# Shaping a helical minibinder against a bacterial PqqD family protein

The starting design is a 67-residue minibinder that lays two helices against the strands and loops of its target, a bacterial PqqD family protein.

Target sequence: MTRPRYVARSTAIAARALGEETMVMSATNSMLFTLDEIASVIWESADGVTPLEQIVADKICTQYDVTLDVALQDAEALVKGLAEHGILLLSDEPLAFSGRSHKETP

Starting design: NEFIQIINEILNKILKKMEDKLKGELEKLKSKDLSEDTILEYLEKMFDYYVKIYKAIKKIIKKLKKQ

Computed backbone of the complex, before any changes:
Amino acid sequence: MTRPRYVARSTAIAARALGEETMVMSATNSMLFTLDEIASVIWESADGVTPLEQIVADKICTQYDVTLDVALQDAEALVKGLAEHGILLLSDEPLAFSGRSHKETP
Amino acid sequence: NEFIQIINEILNKILKKMEDKLKGELEKLKSKDLSEDTILEYLEKMFDYYVKIYKAIKKIIKKLKKQ
Repeated sequence: MTRPRYVARSTAIAARALGEETMVMSATNSMLFTLDEIASVIWESADGVTPLEQIVADKICTQYDVTLDVALQDAEALVKGLAEHGILLLSDEPLAFSGRSHKETP
Repeated sequence: NEFIQIINEILNKILKKMEDKLKGELEKLKSKDLSEDTILEYLEKMFDYYVKIYKAIKKIIKKLKKQ
């Protein structure tokens, strides 16, 4: 897939919000990640049914002085990296499950 | 400021040791014949504990830097 259209959170993880950041632990590879502010926005928006381009336009380009093309290119690299580590699921079609862990706690 | 830097280093070392223990405990669970759901249930509990301590330590570090 050259450009993923949809992103969802993996179910093989544990995640906690830390202010503007998010900590995520992958059960698959036993790795701990800290998602910065922008990555956290994408993480929180990753419902599997909202196109990545729409997430970037609505949530990133409204907060930062950046063109959609530049922001989308960066977001695509980010989500591909997180998917390689088992943190996100990528698809060129909508992912029709709830995408949120039932164990999400504050 | 030298004192603050030393405390910051100690606290980050503690966080690193806790992270390494979390990874080690997860690897032990994965080496057992347990279902993915069971492994995730234990991970949720261990990660919750780690994150609570992480937040407490980061709050201390932030408070020290404001002094």

On the binder's second helix, F47 rests across target A14, A15, R16, M23, V24, M25 and L32, flanked by binder L43 and Y50. Binder E44 and D48 form salt bridges with target R16, while binder Y54 and K55 reach target L18. The first helix touches target M25 and L32 and makes hydrogen bonds around target A27, T28 and S30.

All structures and outcomes here come from computation, with nothing measured in an assay. Each variant is compared with the working design, the best one up to that point. Substitutions are always in the binder, and target residues are identified as such.

## The edge around target A27 and S30

Problem: Does L40W/L43Y weaken or strengthen the binder's grip on the target?

Solution: Weakens it, by prediction, so the starting design stays. W40 leaves target A12 for target A14, M25, A27 and K103. Y43 gives up target A14 and hydrogen-bonds to target S30. The binder shifts, and its L26 and E27 lose hold of that serine. The two larger rings may be displacing the first helix.

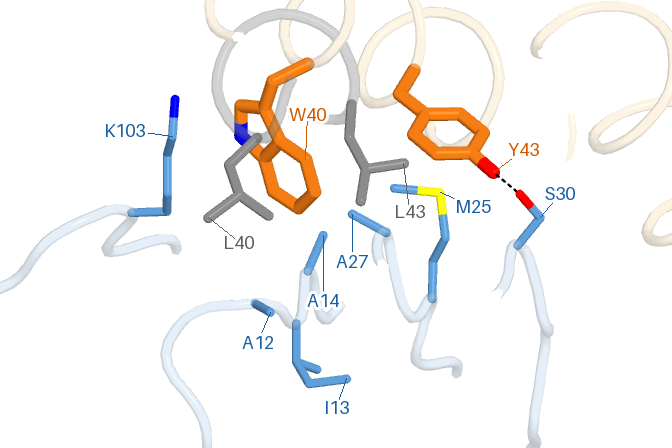
L40W/L43Y near target A12, A14, M25, A27 and S30, with old side chains in gray, new ones in orange and target residues in blue. Only one of the repeated predictions is pictured each time, with dashes for its possible hydrogen bonds; the text follows the consensus of the predictions, so the two can differ.

Problem: Does K23R/K30D/E36Y/L40I weaken the interaction?

Solution: Yes, it is predicted to weaken it greatly, and the variant is dropped. No reliable placement emerges, so only the old contacts offer clues. K30 hydrogen-bonds to target S30 and the backbone of target A27 and T28. A short, acidic aspartate cannot donate those bonds, making K30D a suspect, though it is not tested alone.

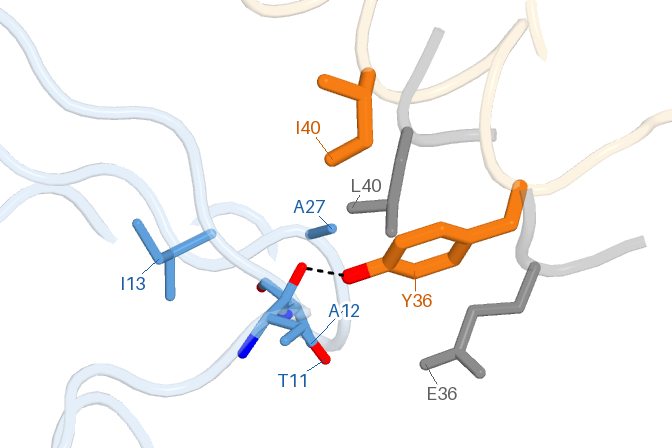
L40I and E36Y beside target T11, A12, I13 and A27.

Problem: Would L26A/L43F hurt how the binder sticks?

Solution: Yes, it is predicted to hurt badly, and neither substitution is kept. The complex has no dependable arrangement. In the working design, L26 leans on target S30 and L43 fits against target A14, M25 and A27. Alanine may leave a gap at one site while a rigid ring crowds the other.

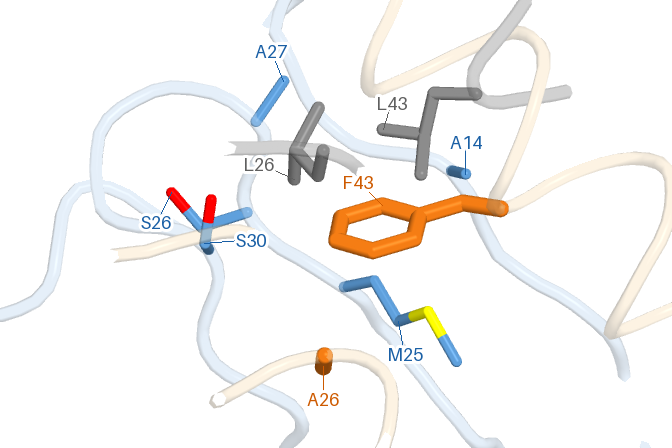
L43F and L26A with target A14, M25, S26, A27 and S30.

## The strand face, from target R16 to L32

Problem: Say we engineer E44M/K55I into the binder. Gain, loss, or no real change?

Solution: A predicted loss, so the working design stands. M44 still touches target A14 but loses the salt bridge and hydrogen bond to target R16. I55 stays against target L18, as the lysine does. The binder shifts, pulling L26 and E27 off target S30. Removing the charge opposite the arginine is a plausible cause.

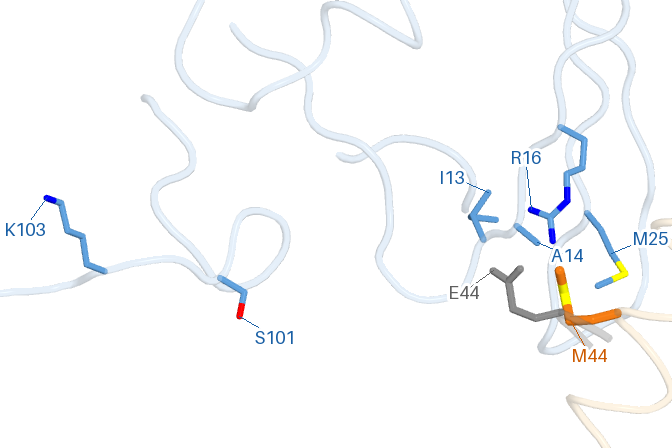
E44M near target I13, A14, R16 and M25.

Problem: Does E44D improve or worsen binding?

Solution: Improves it, in the prediction, and D44 enters the working design. Aspartate keeps the salt bridge and backbone hydrogen bond to target R16 while letting go of target A14. Binder D48 now also lies against the arginine, and binder E27 rests less closely on target S30. The shorter acid may let the charged cluster settle more snugly.

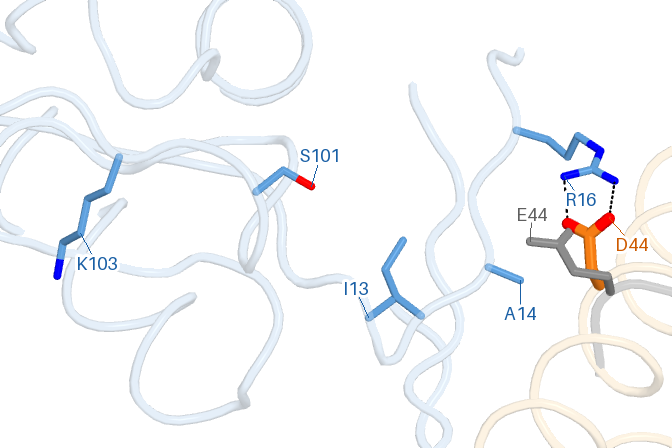
E44D near target I13, A14 and R16.

Problem: Would swapping the working design for the Y54V/K55R variant improve our hit?

Solution: Yes, a predicted improvement, and both substitutions are carried forward. V54 keeps the tyrosine's contact with target L18 but not with target M23. R55 also stays on target L18 and adds a hydrogen bond to the backbone of target A17. Binder K58 joins in at the leucine and binder E27 settles back on target S30, although D44 loses its backbone hydrogen bond. Arginine's reach and valine's smaller size may both help.

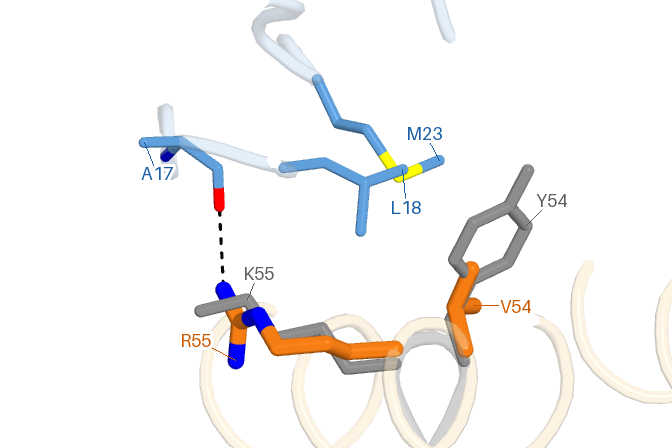
Y54V/K55R beside target A17, L18 and M23.

Problem: Is F47L/Y50W expected to strengthen or weaken the grip?

Solution: Weaken it, sharply, so the pair is set aside. L47 no longer reaches target V24 or L32. W50 keeps target M23 and L32 and extends to target M25 and F33, but binder K23 loses target M25 and binder K30 loses its bond to target S30. A larger neighbor apparently fails to make up for the missing central ring.

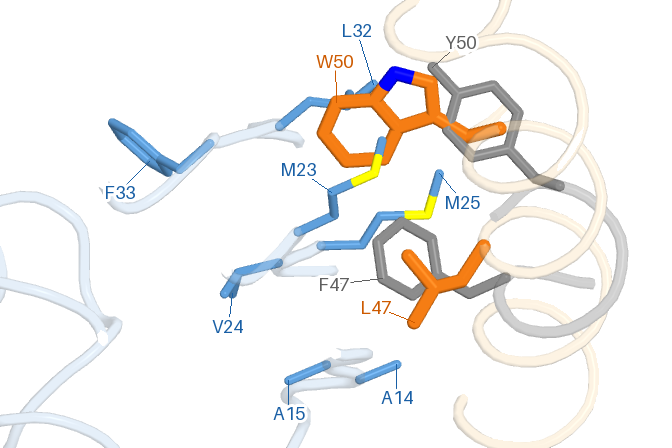
F47L/Y50W among target A14, A15, M23, V24, M25, L32 and F33.

Problem: Does L26Q/D44W/F47V/V51W weaken the interaction?

Solution: Yes, the predicted interaction is far weaker, and the working design is unchanged. The binder finds no convincing position. The variant removes the D44 salt bridge, shrinks F47, makes L26 polar and puts a large ring where V51 meets target R16 and M23. Any of these could contribute.

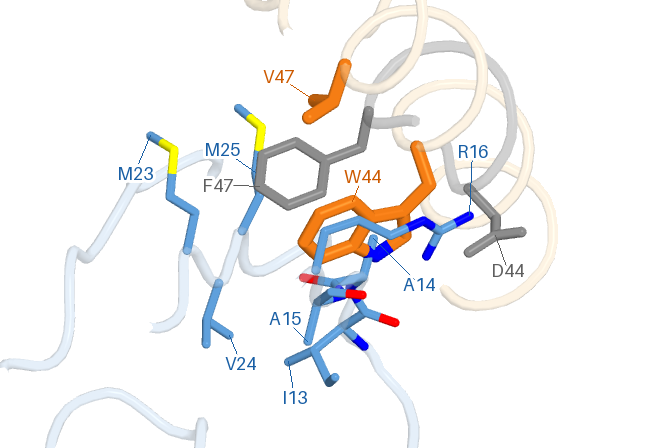
F47V and D44W, overlaid on the earlier design's pose, near target A14, R16, M23 and M25.

## The binder's turn and the target's loops

Problem: Would L15I/G24S/E36M/L40T hurt how the binder sticks?

Solution: No, it is predicted to help, and all four substitutions join the working design. E36 only grazes target A12, whereas M36 lies against target A12, A27 and T28. T40 keeps the leucine's contact with target A12. Binder L26 gains target A27, while binder E27 eases away from target S30. Positions 15 and 24 have no lasting target contact before or after. A flexible, nonpolar methionine suits this alanine-rich patch, but its share of the gain is not isolated.

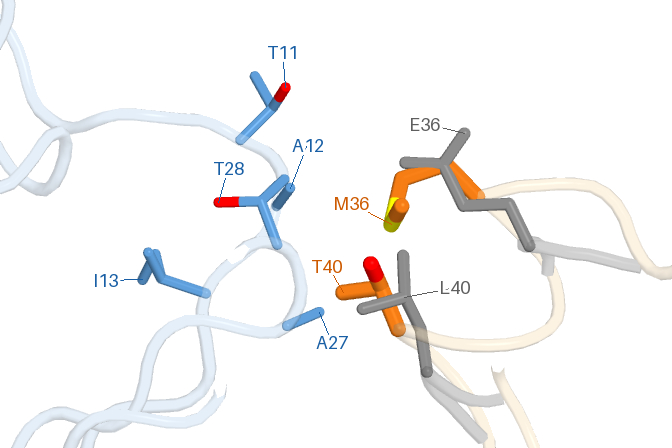
L40T and E36M beside target T11, A12, I13, A27 and T28.

Problem: Say we introduce D33G. Gain, loss, or no real change?

Solution: No real change is predicted, so D33 stays. This position lies in the loop between the binder's helices, where neither aspartate nor glycine makes lasting contact with the target.

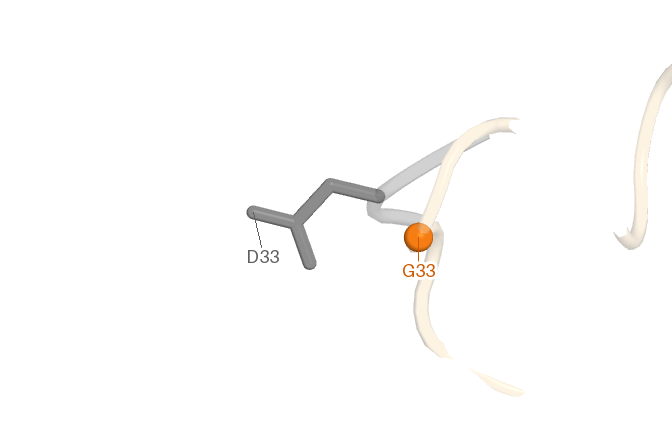
D33G, with no target residue close enough to draw.

Problem: Does L26R/T40Y improve or worsen binding?

Solution: Worsens predicted binding by a wide margin, and the variant is discarded. R26 trades contact with target A27 and S30 for a hydrogen bond to the backbone of target T28. Y40 leaves target A12, touches target A27 and bonds to the backbone of target I13. The binder shifts, breaking the bonds from its E27 to target S30 and its K30 to target A27. The new hydrogen bonds seem to come at the cost of the established fit.

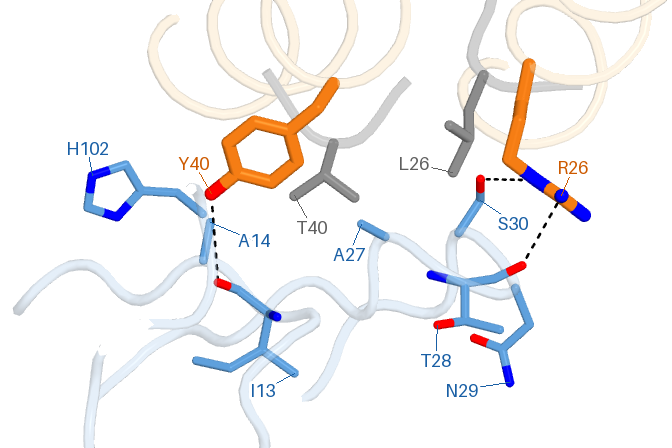
L26R/T40Y near target I13, A14, A27, T28, N29 and S30.

## The central patch and the first helix

Problem: Would swapping in the Y50F variant improve our hit?

Solution: No, it is predicted to be a lateral move, and Y50 is retained. Phenylalanine covers target M23 and L32 just as tyrosine does, suggesting that the hydroxyl adds little here.

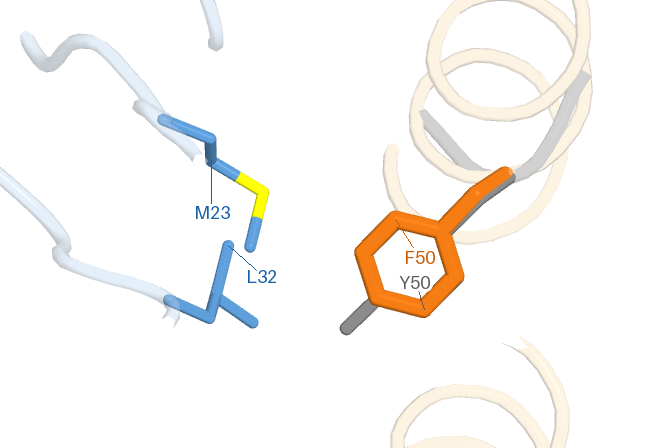
Y50F against target M23 and L32.

Problem: Does K30Q/F47Y weaken or strengthen the grip?

Solution: Weakens it severely in the prediction, so neither is adopted. No trustworthy complex forms. Glutamine lacks the charge and reach of K30 at the target's A27–S30 loop. Tyrosine may push a hydroxyl into the largely nonpolar patch beneath F47. The pairing leaves open which matters more.

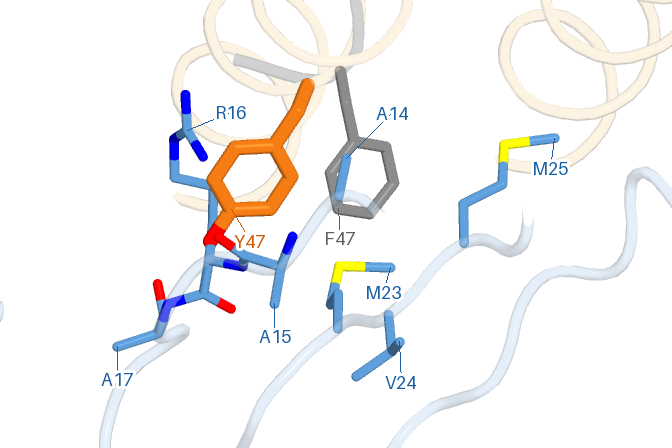
F47Y, overlaid on the earlier design's pose, near target A14, A15, R16, M23, V24 and M25.

Problem: Does L26W/R55I weaken the interaction?

Solution: Yes, the predicted loss is large, and the working design holds. W26 spreads over target A27 through S30 and bonds to the backbone of target A27. However, binder K30 loses its own bond there, binder E27 loses target S30, and binder K23 loses target M25. I55 keeps target L18 but cannot bond to target A17. The tryptophan touches more of the loop, yet appears to displace its neighbors.

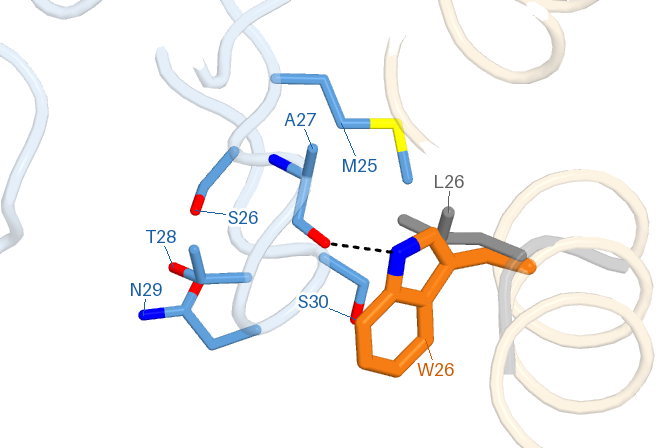
L26W beside target M25, S26, A27, T28, N29 and S30.

Problem: Would L22R hurt how the binder sticks?

Solution: Yes, it is predicted to hurt a great deal, so L22 stays. The leucine rests against target M25, and with arginine the binder has no reliable placement. A long, charged side chain probably suits neither this greasy contact nor the packing between the binder's helices.

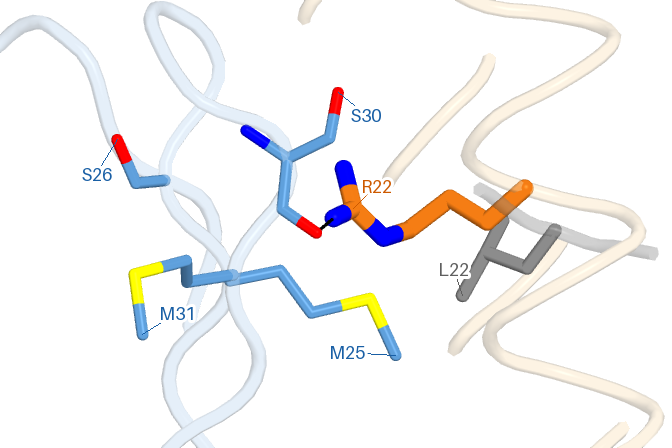
L22R near target M25, S26, S30 and M31.

Problem: Say we make M18L. Gain, loss, or no real change?

Solution: No real change in predicted binding, and the binder keeps M18. Both side chains are nonpolar, and neither steadily touches the target from this spot on the first helix.

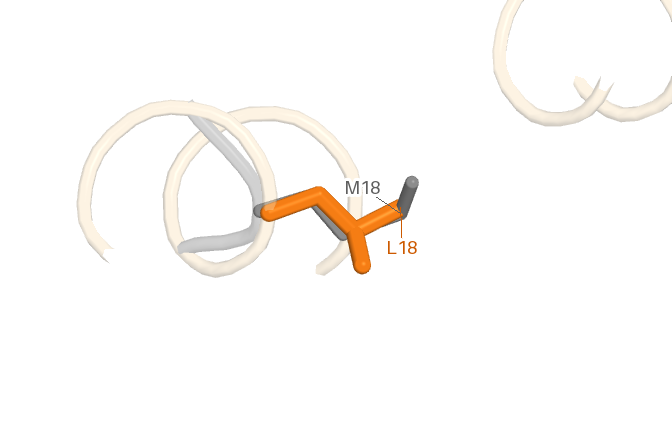
M18L, with no target residue near enough to be shown.

Problem: Does K30L/L43K/F47L/R55Q improve or worsen binding?

Solution: Worsens it heavily, by prediction, and the variant is not kept. Its position on the target is unresolved. L30 cannot make the lysine's hydrogen bonds, K43 brings charge to target A14, M25 and A27, L47 lacks the central ring, and Q55 may fall short of target A17. Their separate effects are unknown.

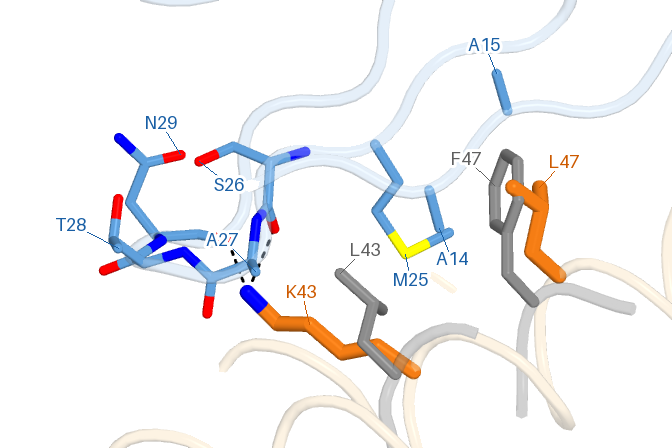
F47L and L43K near target A14, A15, M25, A27 and T28.

## What the target wants from a binder

The best design carries L15I/G24S/E36M/L40T/E44D/Y54V/K55R. Its predicted binding is far better than that of the starting design, and its modelled interface is confident.

Final design: NEFIQIINEILNKIIKKMEDKLKSELEKLKSKDLSMDTITEYLDKMFDYYVKIVRAIKKIIKKLKKQ

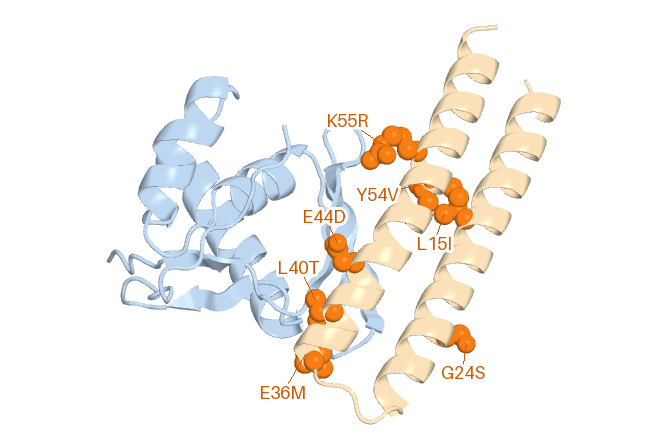
The whole final complex, with the target in pale blue, the binder in pale orange and side chains that differ from the start as orange spheres.

The predictions favor a nonpolar center over target A14, M23, M25 and L32: phenylalanine at binder position 47, leucines at 22 and 43, and tyrosine or phenylalanine at 50. Every variant replacing F47 or L43 fares worse, although always with other substitutions present.

Opposite target R16, they favor acids at binder positions 44 and 48, with aspartate preferred to glutamate at 44. Near target A17 and L18, valine at 54 and arginine at 55 do well together. At the target's loops, the favored arrangement has L26, E27 and K30 holding the A27–S30 stretch, with M36 and a compact T40 by target A12.

The predictions argue against charge at position 22 and, less directly, against bulky rings at 26, 40 or 43 and the loss of K30. Extra contacts appear to be a poor trade when they pull the first helix off the target's loop.